# Binder–target contacts in a minibinder for a phytoene/squalene synthase family protein

The target is a phytoene/squalene synthase family protein from Flavobacteriales.

Target sequence: MKEIFDIVSYRSSEITTKLYSTSFSLGIKALDRELHKPIYAIYGFVRLADEIVDTFHNFDKETLLSKFKHDTHESIKDKISLNPILNSFQDVVNSYNIDLDLVDTF

Starting binder sequence: NDEEEEEEEEIEFDRKLMRLLKTIKEKVRKNKEEVRRARQEEEEDEEEEEEAEEIYRELVRKALQQIFQVAFDFVFRRRRRQ

Structure prediction before any mutation:
Amino acid sequence: MKEIFDIVSYRSSEITTKLYSTSFSLGIKALDRELHKPIYAIYGFVRLADEIVDTFHNFDKETLLSKFKHDTHESIKDKISLNPILNSFQDVVNSYNIDLDLVDTF
Amino acid sequence: NDEEEEEEEEIEFDRKLMRLLKTIKEKVRKNKEEVRRARQEEEEDEEEEEEAEEIYRELVRKALQQIFQVAFDFVFRRRRRQ
């Protein structure tokens, strides 16, 4: 069910956030609960992008980034992605009207 | 030296994000106090309550945008150094 997949997507972003930064994750918890999931989704997206740029040394970074950028735009347009990190990100972008200029800058 | 520089960049990145979260928390607290005060003083004025709620929604949008900007700039800064 899509509802369950959206839950999985936001939990994936939360896990990603907590694995990359304990201090930021604790800082998020100090905010009102309604802000937790959107911030997890944005941070998880950025950290996935950072992995492509900085961590995947043995892979064709240019091709991975191009695909990632394409998939990001398609997910926002389609309002869904099979990539859980992109799925929660697109939901936040579409729900909060986040400016897409940064996504185009990749 | 490059390892030390990368560690310092991560620490500064975390510090910048923590400062941003603290700023966001304070702005949200002030907005909620304003909403509460408006409801208390102007129970008969729905228009002022609606305006405060719209300000809250815009505050949330801007906060998410700023977090996105700060994190994205970190990725670009590291990429430019490589």

All structures and binding effects described here, however plausible, are computed predictions rather than measurements.

## 1. M18L, Q69R, F76A and Q82N

These changes fall in the binder's first helix (Met18), second helix (Gln69, Phe76) and tail (Gln82). The starting design cannot be placed reliably on the target, so their original contacts are unknown.

The variant is predicted to be a far better binder and becomes the parent. Leu18 rests against target Ser23, Arg69 meets Leu102, Ala76 grazes Phe106, and Asn82 hydrogen-bonds to Asp54. Removing the bulky Phe76 may let the helix settle, but no single change can be credited.

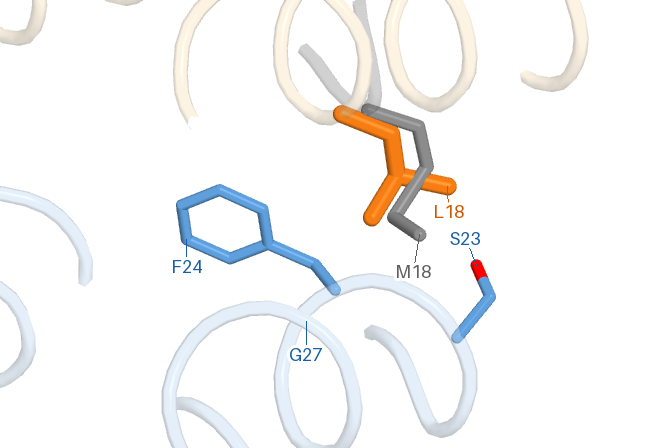
M18L is shown near target Ser23, Phe24 and Gly27, with the old side chain gray, the new one orange and target residues blue. These views use one predicted model apiece and draw its polar contacts as dashes; the text follows the consensus of the predictions, so the two can differ.

## 2. E6R

Binder Glu6, early in the first helix, has no lasting contact with the target.

In the modelled complex, E6R enhances affinity and is carried forward. Arg6 forms a salt bridge with target Asp54. Replacing a negative charge with a long, positive side chain probably suits this acidic patch.

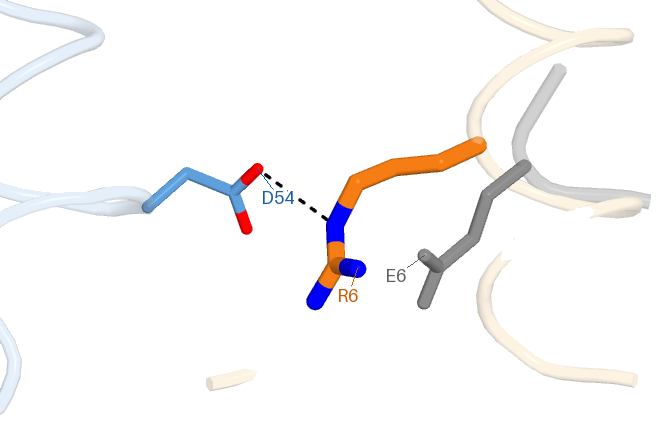
E6R is shown with target Asp54.

## 3. R78Q

Binder Arg78, late in the second helix, forms salt bridges with target Asp50 and Asp54, although it also lies near the positive Arg47.

The change is predicted to hurt binding severely, and the parent is kept. Gln78 only brushes target Asp50, Val53 and Asp54. A shorter, neutral amide cannot replace the ion pairs, which apparently outweigh any repulsion from Arg47.

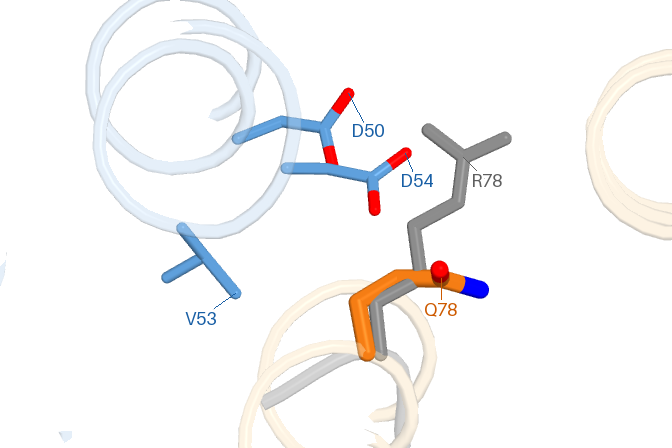
R78Q is shown with target Asp50, Val53 and Asp54.

## 4. K25R, I67V, F68L and R79K

In the first helix, Lys25 hydrogen-bonds to the backbone of target Ala30. In the second, Ile67 touches target Ile39, Phe68 fills a hydrophobic site including Ile42, Phe45 and Phe89, and Arg79 pairs with Glu62.

The variant is expected to bind about as tightly as the parent, which stays. Arg25 preserves the hydrogen bond, Val67 grazes target Ile42, Leu68 keeps a smaller footprint on Phe89 and Leu102, and Lys79 loses the salt bridge. Each change retains its chemical class, which may explain the tolerance.

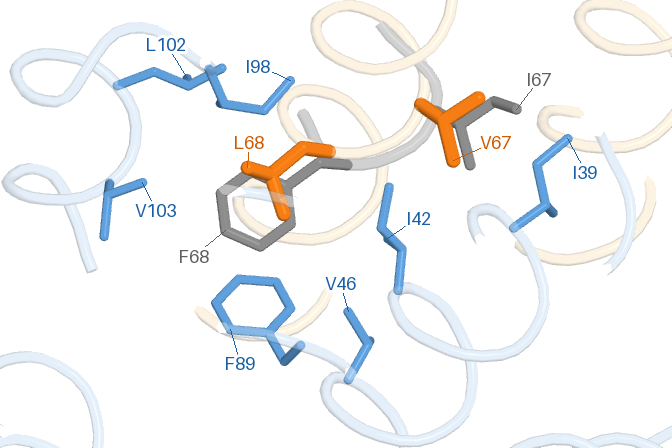
F68L and I67V are shown with target Ile39, Ile42, Val46, Phe89, Ile98, Leu102 and Val103.

## 5. V60R

Binder Val60, in the second helix, lies against target Leu35 and Tyr96.

V60R pushes predicted binding downward and is dropped. Arg60 keeps both contacts and adds a salt bridge to target Glu34, so the contacts alone do not explain the loss. Placing a charge against a largely nonpolar surface may cost more than the ion pair returns.

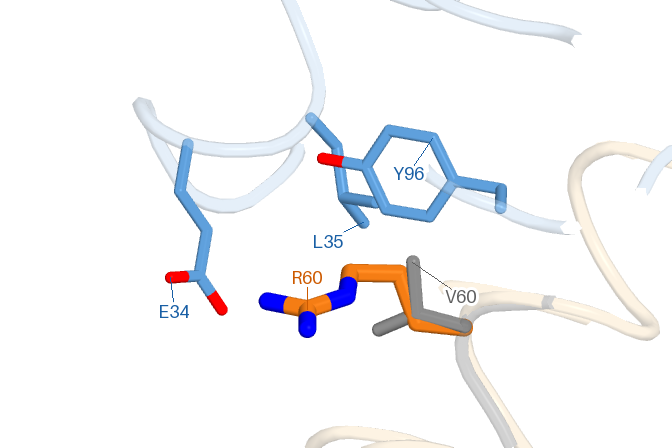
V60R is shown with target Glu34, Leu35 and Tyr96.

## 6. K32R, Q65F, I67L and V75I

Binder Lys32, in the first helix, pairs with target Asp32. Along the second helix, Gln65 hydrogen-bonds to the backbone of target Asp99, Ile67 touches Ile39, and Val75 sits against Ala49, Asp50 and Phe106.

Together the changes are predicted to leave a far poorer binder, and none is kept. Arg32 retains its salt bridge and Leu67 adds target Ile42, but Phe65 gives up the hydrogen bond for contact with Leu102, while Ile75 shifts toward Val46. The lost bond or crowding at position 75 could be responsible.

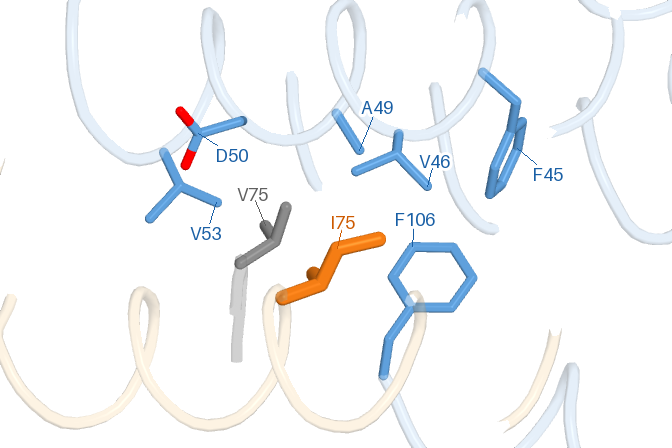
V75I is shown with target Phe45, Val46, Ala49, Asp50, Val53 and Phe106.

## 7. E34A, A71G and F72T

Binder Glu34, in the first helix, makes no persistent target contact. In the second helix, Ala71 touches target Val46, and Phe72 spreads across Phe45, Val46, Leu102, Val103 and Phe106.

This combination enhances computed affinity and becomes the parent. Ala34 remains out of contact, Gly71 only skims target Val46, and Thr72 keeps Leu102 and Phe106. Elsewhere, binder Phe74 gains contact with target Asp50. Smaller side chains may let the helix seat differently, although their individual effects are unresolved.

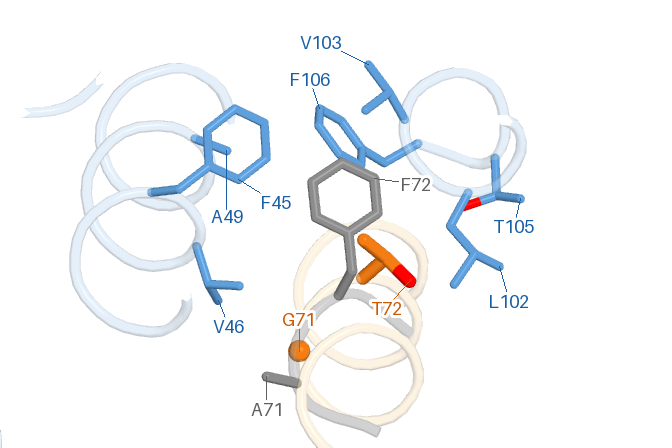
F72T and A71G are shown with target Phe45, Val46, Ala49, Leu102, Val103, Thr105 and Phe106.

## 8. D14E, E46S and R79K

Binder Asp14, in the first helix, hydrogen-bonds to target Ser21, while Glu46, in the second, has no regular partner. Arg79 pairs with target Glu62 and lies along Val53, Leu65 and Phe106.

In the model, these changes seem not to matter for binding, so the parent stands. Glu14 bonds to target Ser21 and Ser23, and Ser46 stays unengaged. Lys79 loses the salt bridge but keeps the nonpolar contacts, suggesting that this ion pair is dispensable.

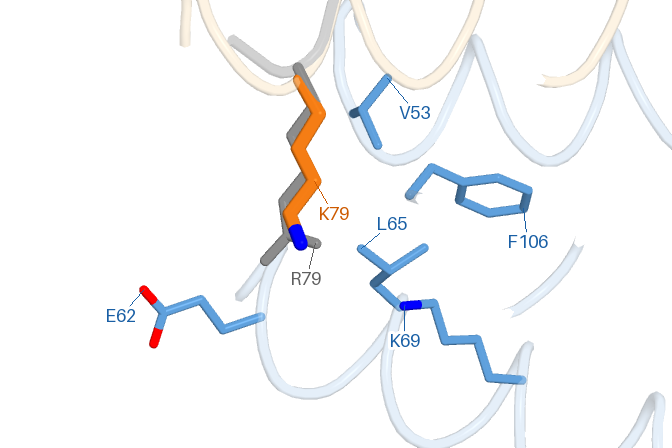
R79K is shown with target Val53, Glu62, Leu65, Lys69 and Phe106.

## 9. G71L

Binder Gly71, in the second helix, makes only glancing contact with target Val46.

The variant is predicted to bind far less tightly than the parent and is discarded. Leu71 reaches target Ile42, Tyr43 and Val46, but binder Phe13 loses target Arg47, and binder Leu17 loses Tyr43. Leucine probably acts as a wedge where glycine or alanine fits, so added hydrophobic contact disturbs neighbouring interactions.

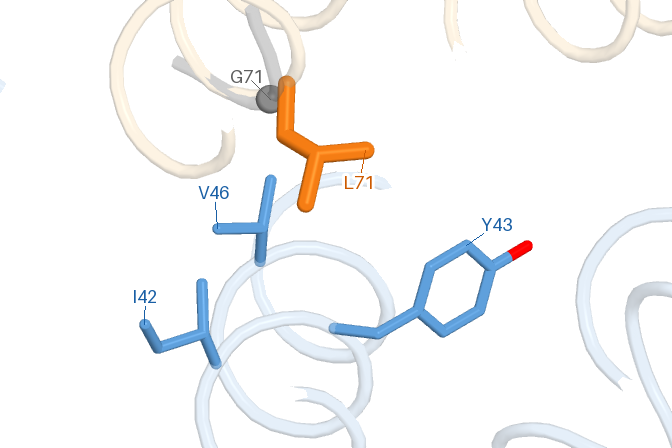
G71L is shown with target Ile42, Tyr43 and Val46.

## 10. E10V, L21K, T72S and V75R

In the first helix, Glu10 pairs with target Arg47, and Leu21 nestles against Phe24, Gly27 and Ile28. In the second, Thr72 touches target Leu102 and Phe106, and Val75 contacts Ala49, Asp50, Val53 and Phe106.

The changes drive predicted binding sharply downward and are rejected. No dependable bound arrangement emerges, so new contacts cannot be assigned. Charges at the mostly nonpolar sites around positions 21 and 75 are plausible causes, as is removal of the Glu10 salt bridge.

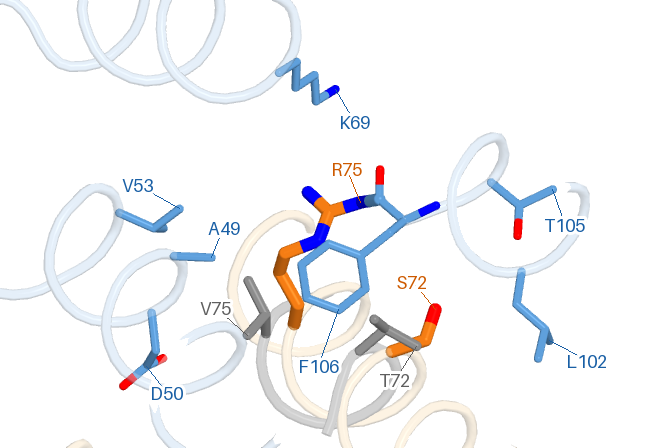
V75R and T72S are shown with target Ala49, Asp50, Val53, Lys69, Leu102, Thr105 and Phe106.

## 11. V28Y, F68Y, T72M and A76L

Binder Val28, in the first helix, grazes target Asp32 and Leu35. Phe68 occupies the hydrophobic site around target Phe45 and Phe89, while Thr72 and Ala76 both touch Phe106.

The result is predicted to be a poorer binder, and the parent is retained. Tyr28 hydrogen-bonds to target Asp32 and Glu34, Tyr68 bonds to the Val103 backbone, Met72 extends to Phe45, Val46 and Ala49, and Leu76 stays on Phe106. These gains do not explain the decline, which may reflect combined bulk or a buried hydroxyl.

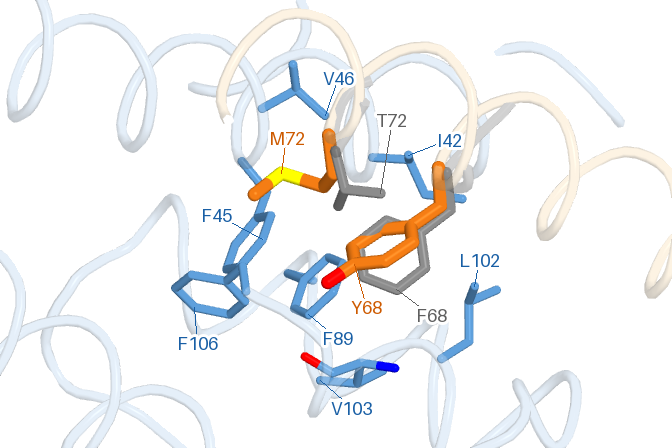
F68Y and T72M are shown with target Ile42, Phe45, Val46, Phe89, Leu102, Val103 and Phe106.

## 12. L18Y, T72F, R79M and N82Q

Binder Leu18 touches target Ser23, Thr72 meets Leu102 and Phe106, Arg79 pairs with Glu62, and the terminal Asn82 hydrogen-bonds to Asp54 and the Val53 backbone.

The variant is roughly neutral for modelled affinity and is not adopted. Tyr18 adds target Gly27, Phe72 regains a broad hydrophobic footprint, Met79 keeps the nonpolar contacts, and Gln82 bonds to target Asp54 and Lys61. Unless the effects cancel, position 72 need not be small and position 79 need not be charged.

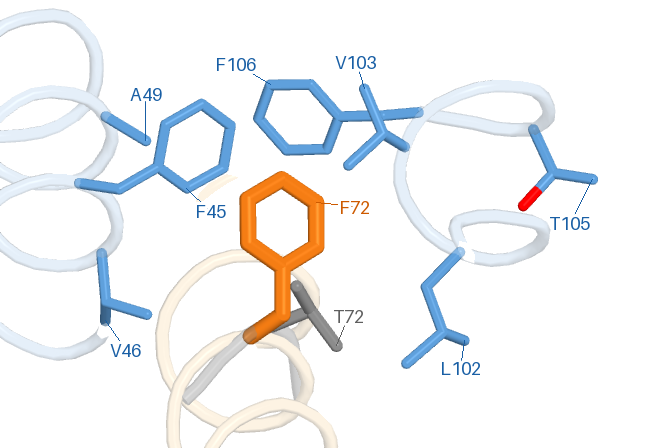
T72F is shown with target Phe45, Val46, Ala49, Leu102, Val103, Thr105 and Phe106.

## 13. I55K, I67V and R79K

All these positions lie in the binder's second helix. Ile55 has no stable target contact, Ile67 touches target Ile39, and Arg79 pairs with Glu62.

The changes seem to make little difference to predicted binding, and the parent remains. Lys55 finds no partner, Val67 contacts target Ile42 instead, and Lys79 still lies along Val53, Leu65 and Phe106. Preserving nonpolar contact appears sufficient here.

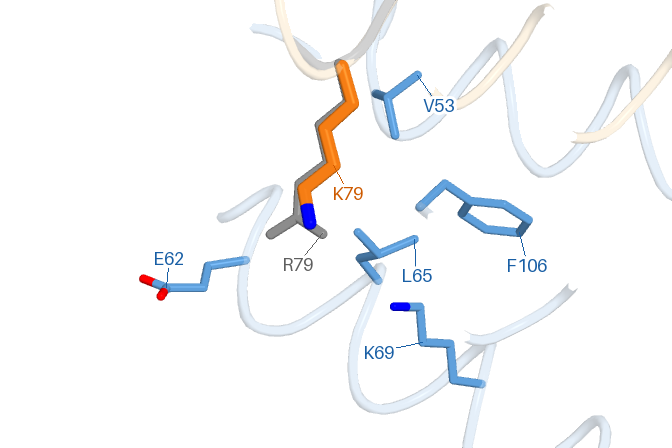
R79K is shown beside target Val53, Glu62, Leu65, Lys69 and Phe106.

## 14. F13L, I55K, V60I and F68L

Binder Phe13, in the first helix, rests on target Tyr43 and Arg47, while Ile55 is unengaged. Val60 touches target Leu35 and Tyr96, and Phe68 contacts Ile42, Phe45, Phe89, Ile98 and Leu102.

The complex is computed to be about as tight as the parent's, so nothing is carried forward. Leu13 loses its contacts and Lys55 makes none, but Ile60 keeps its partners and Leu68 keeps all except target Ile98. Hydrophobic character seems to matter more than exact shape at positions 60 and 68.

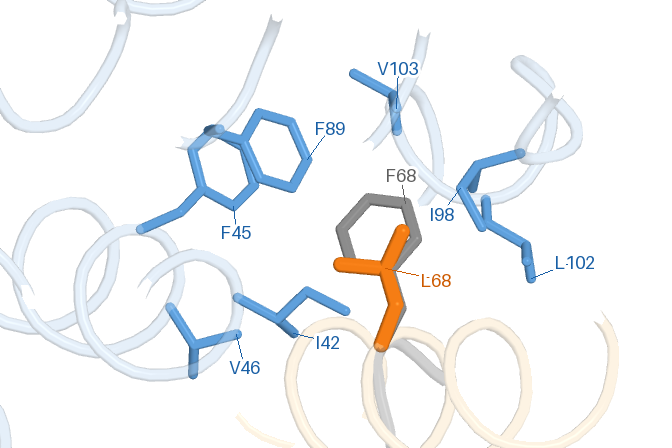
F68L is shown with target Ile42, Phe45, Val46, Phe89, Ile98, Leu102 and Val103.

## 15. L17F, L21G, R69M and V75F

Binder Leu17 and Leu21, a turn apart in the first helix, both contact target Phe24. Binder Arg69 touches target Leu102, and Val75 sits among Ala49, Asp50, Val53 and Phe106.

Predicted binding falls steeply, and the parent is kept. The model cannot position this variant with confidence. Gly21 removes a hydrophobic side chain and may weaken the helix, while phenylalanine may overfill position 17 or 75, but these causes cannot be separated.

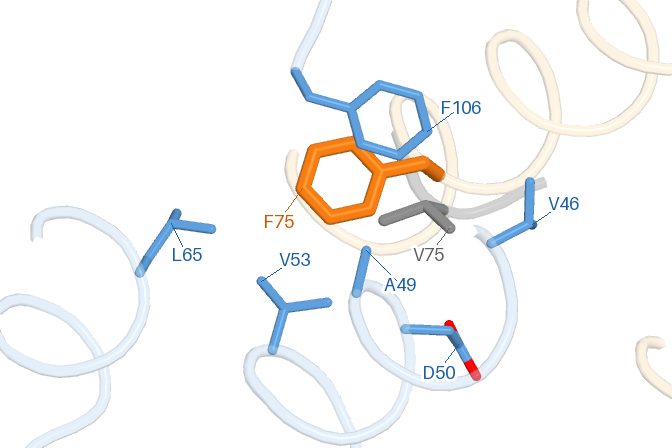
V75F is shown with target Val46, Ala49, Asp50, Val53, Leu65 and Phe106.

## 16. K32S, Y56Q, R61K and R78F

Binder Lys32 pairs with target Asp32 and Glu34. In the second helix, Tyr56 hydrogen-bonds to target Glu34, Arg61 lies against Tyr96 and Asn97, and Arg78 bridges Asp50 and Asp54.

The changes are predicted to leave a much poorer binder and are not kept. Ser32, Gln56 and Lys61 hydrogen-bond to target Asp32, Glu34 and the Asn97 backbone, respectively. Phe78 only skims target Val53, Asp54 and Lys61. Losing the Arg78 salt bridges is a likely contributor, since R78Q alone also causes a large predicted loss.

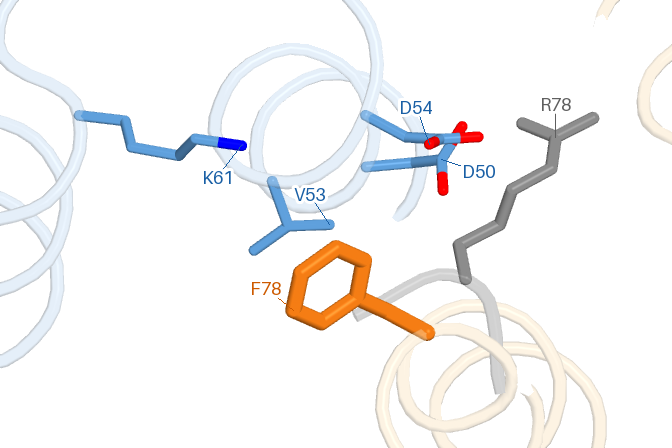
R78F is shown with target Asp50, Val53, Asp54 and Lys61.

## The final design and the target's preferences

Variant 7 is the best design overall, carrying E6R, M18L, E34A, Q69R, A71G, F72T, F76A and Q82N. It has a confidently modelled interface and is predicted to bind far better than the start.

Final binder sequence: NDEEEREEEEIEFDRKLLRLLKTIKEKVRKNKEAVRRARQEEEEDEEEEEEAEEIYRELVRKALQQIFRVGTDFVARRRRRN

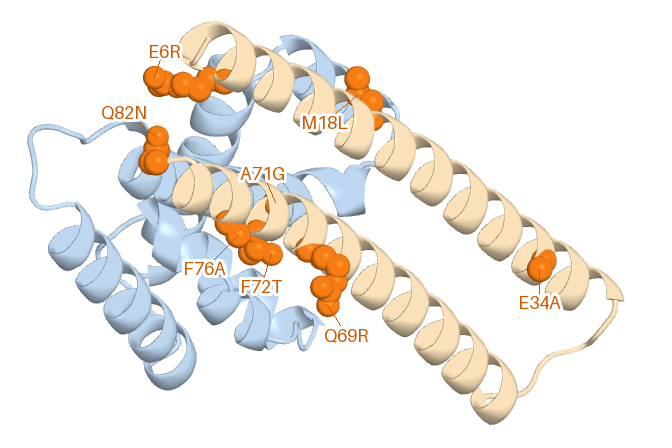
The final complex is shown with the target pale blue, the binder pale orange and side chains that differ from the start as orange spheres.

The predictions favor positive charge facing target Asp50 and Asp54. Binder Arg6 and Arg78 are each supported by a single change, and Arg81 also pairs with Asp54. The salt bridge from binder position 79 appears less important, with lysine or methionine tolerated in combination with other changes.

Much of the remaining interface is hydrophobic. The predictions favor leucine at binder positions 17 and 21 against target Phe24, valine or isoleucine at 60 against Leu35 and Tyr96, and phenylalanine or leucine at 68 against Phe45 and Phe89. Position 71 suits glycine or alanine beside target Val46, and position 75 is best left as valine. Apart from those at positions 60 and 71, these preferences rest only on grouped changes.

The features to avoid, by these predictions, are a neutral residue at binder position 78, arginine at 60 and bulk at 71, even where a substitution adds contacts.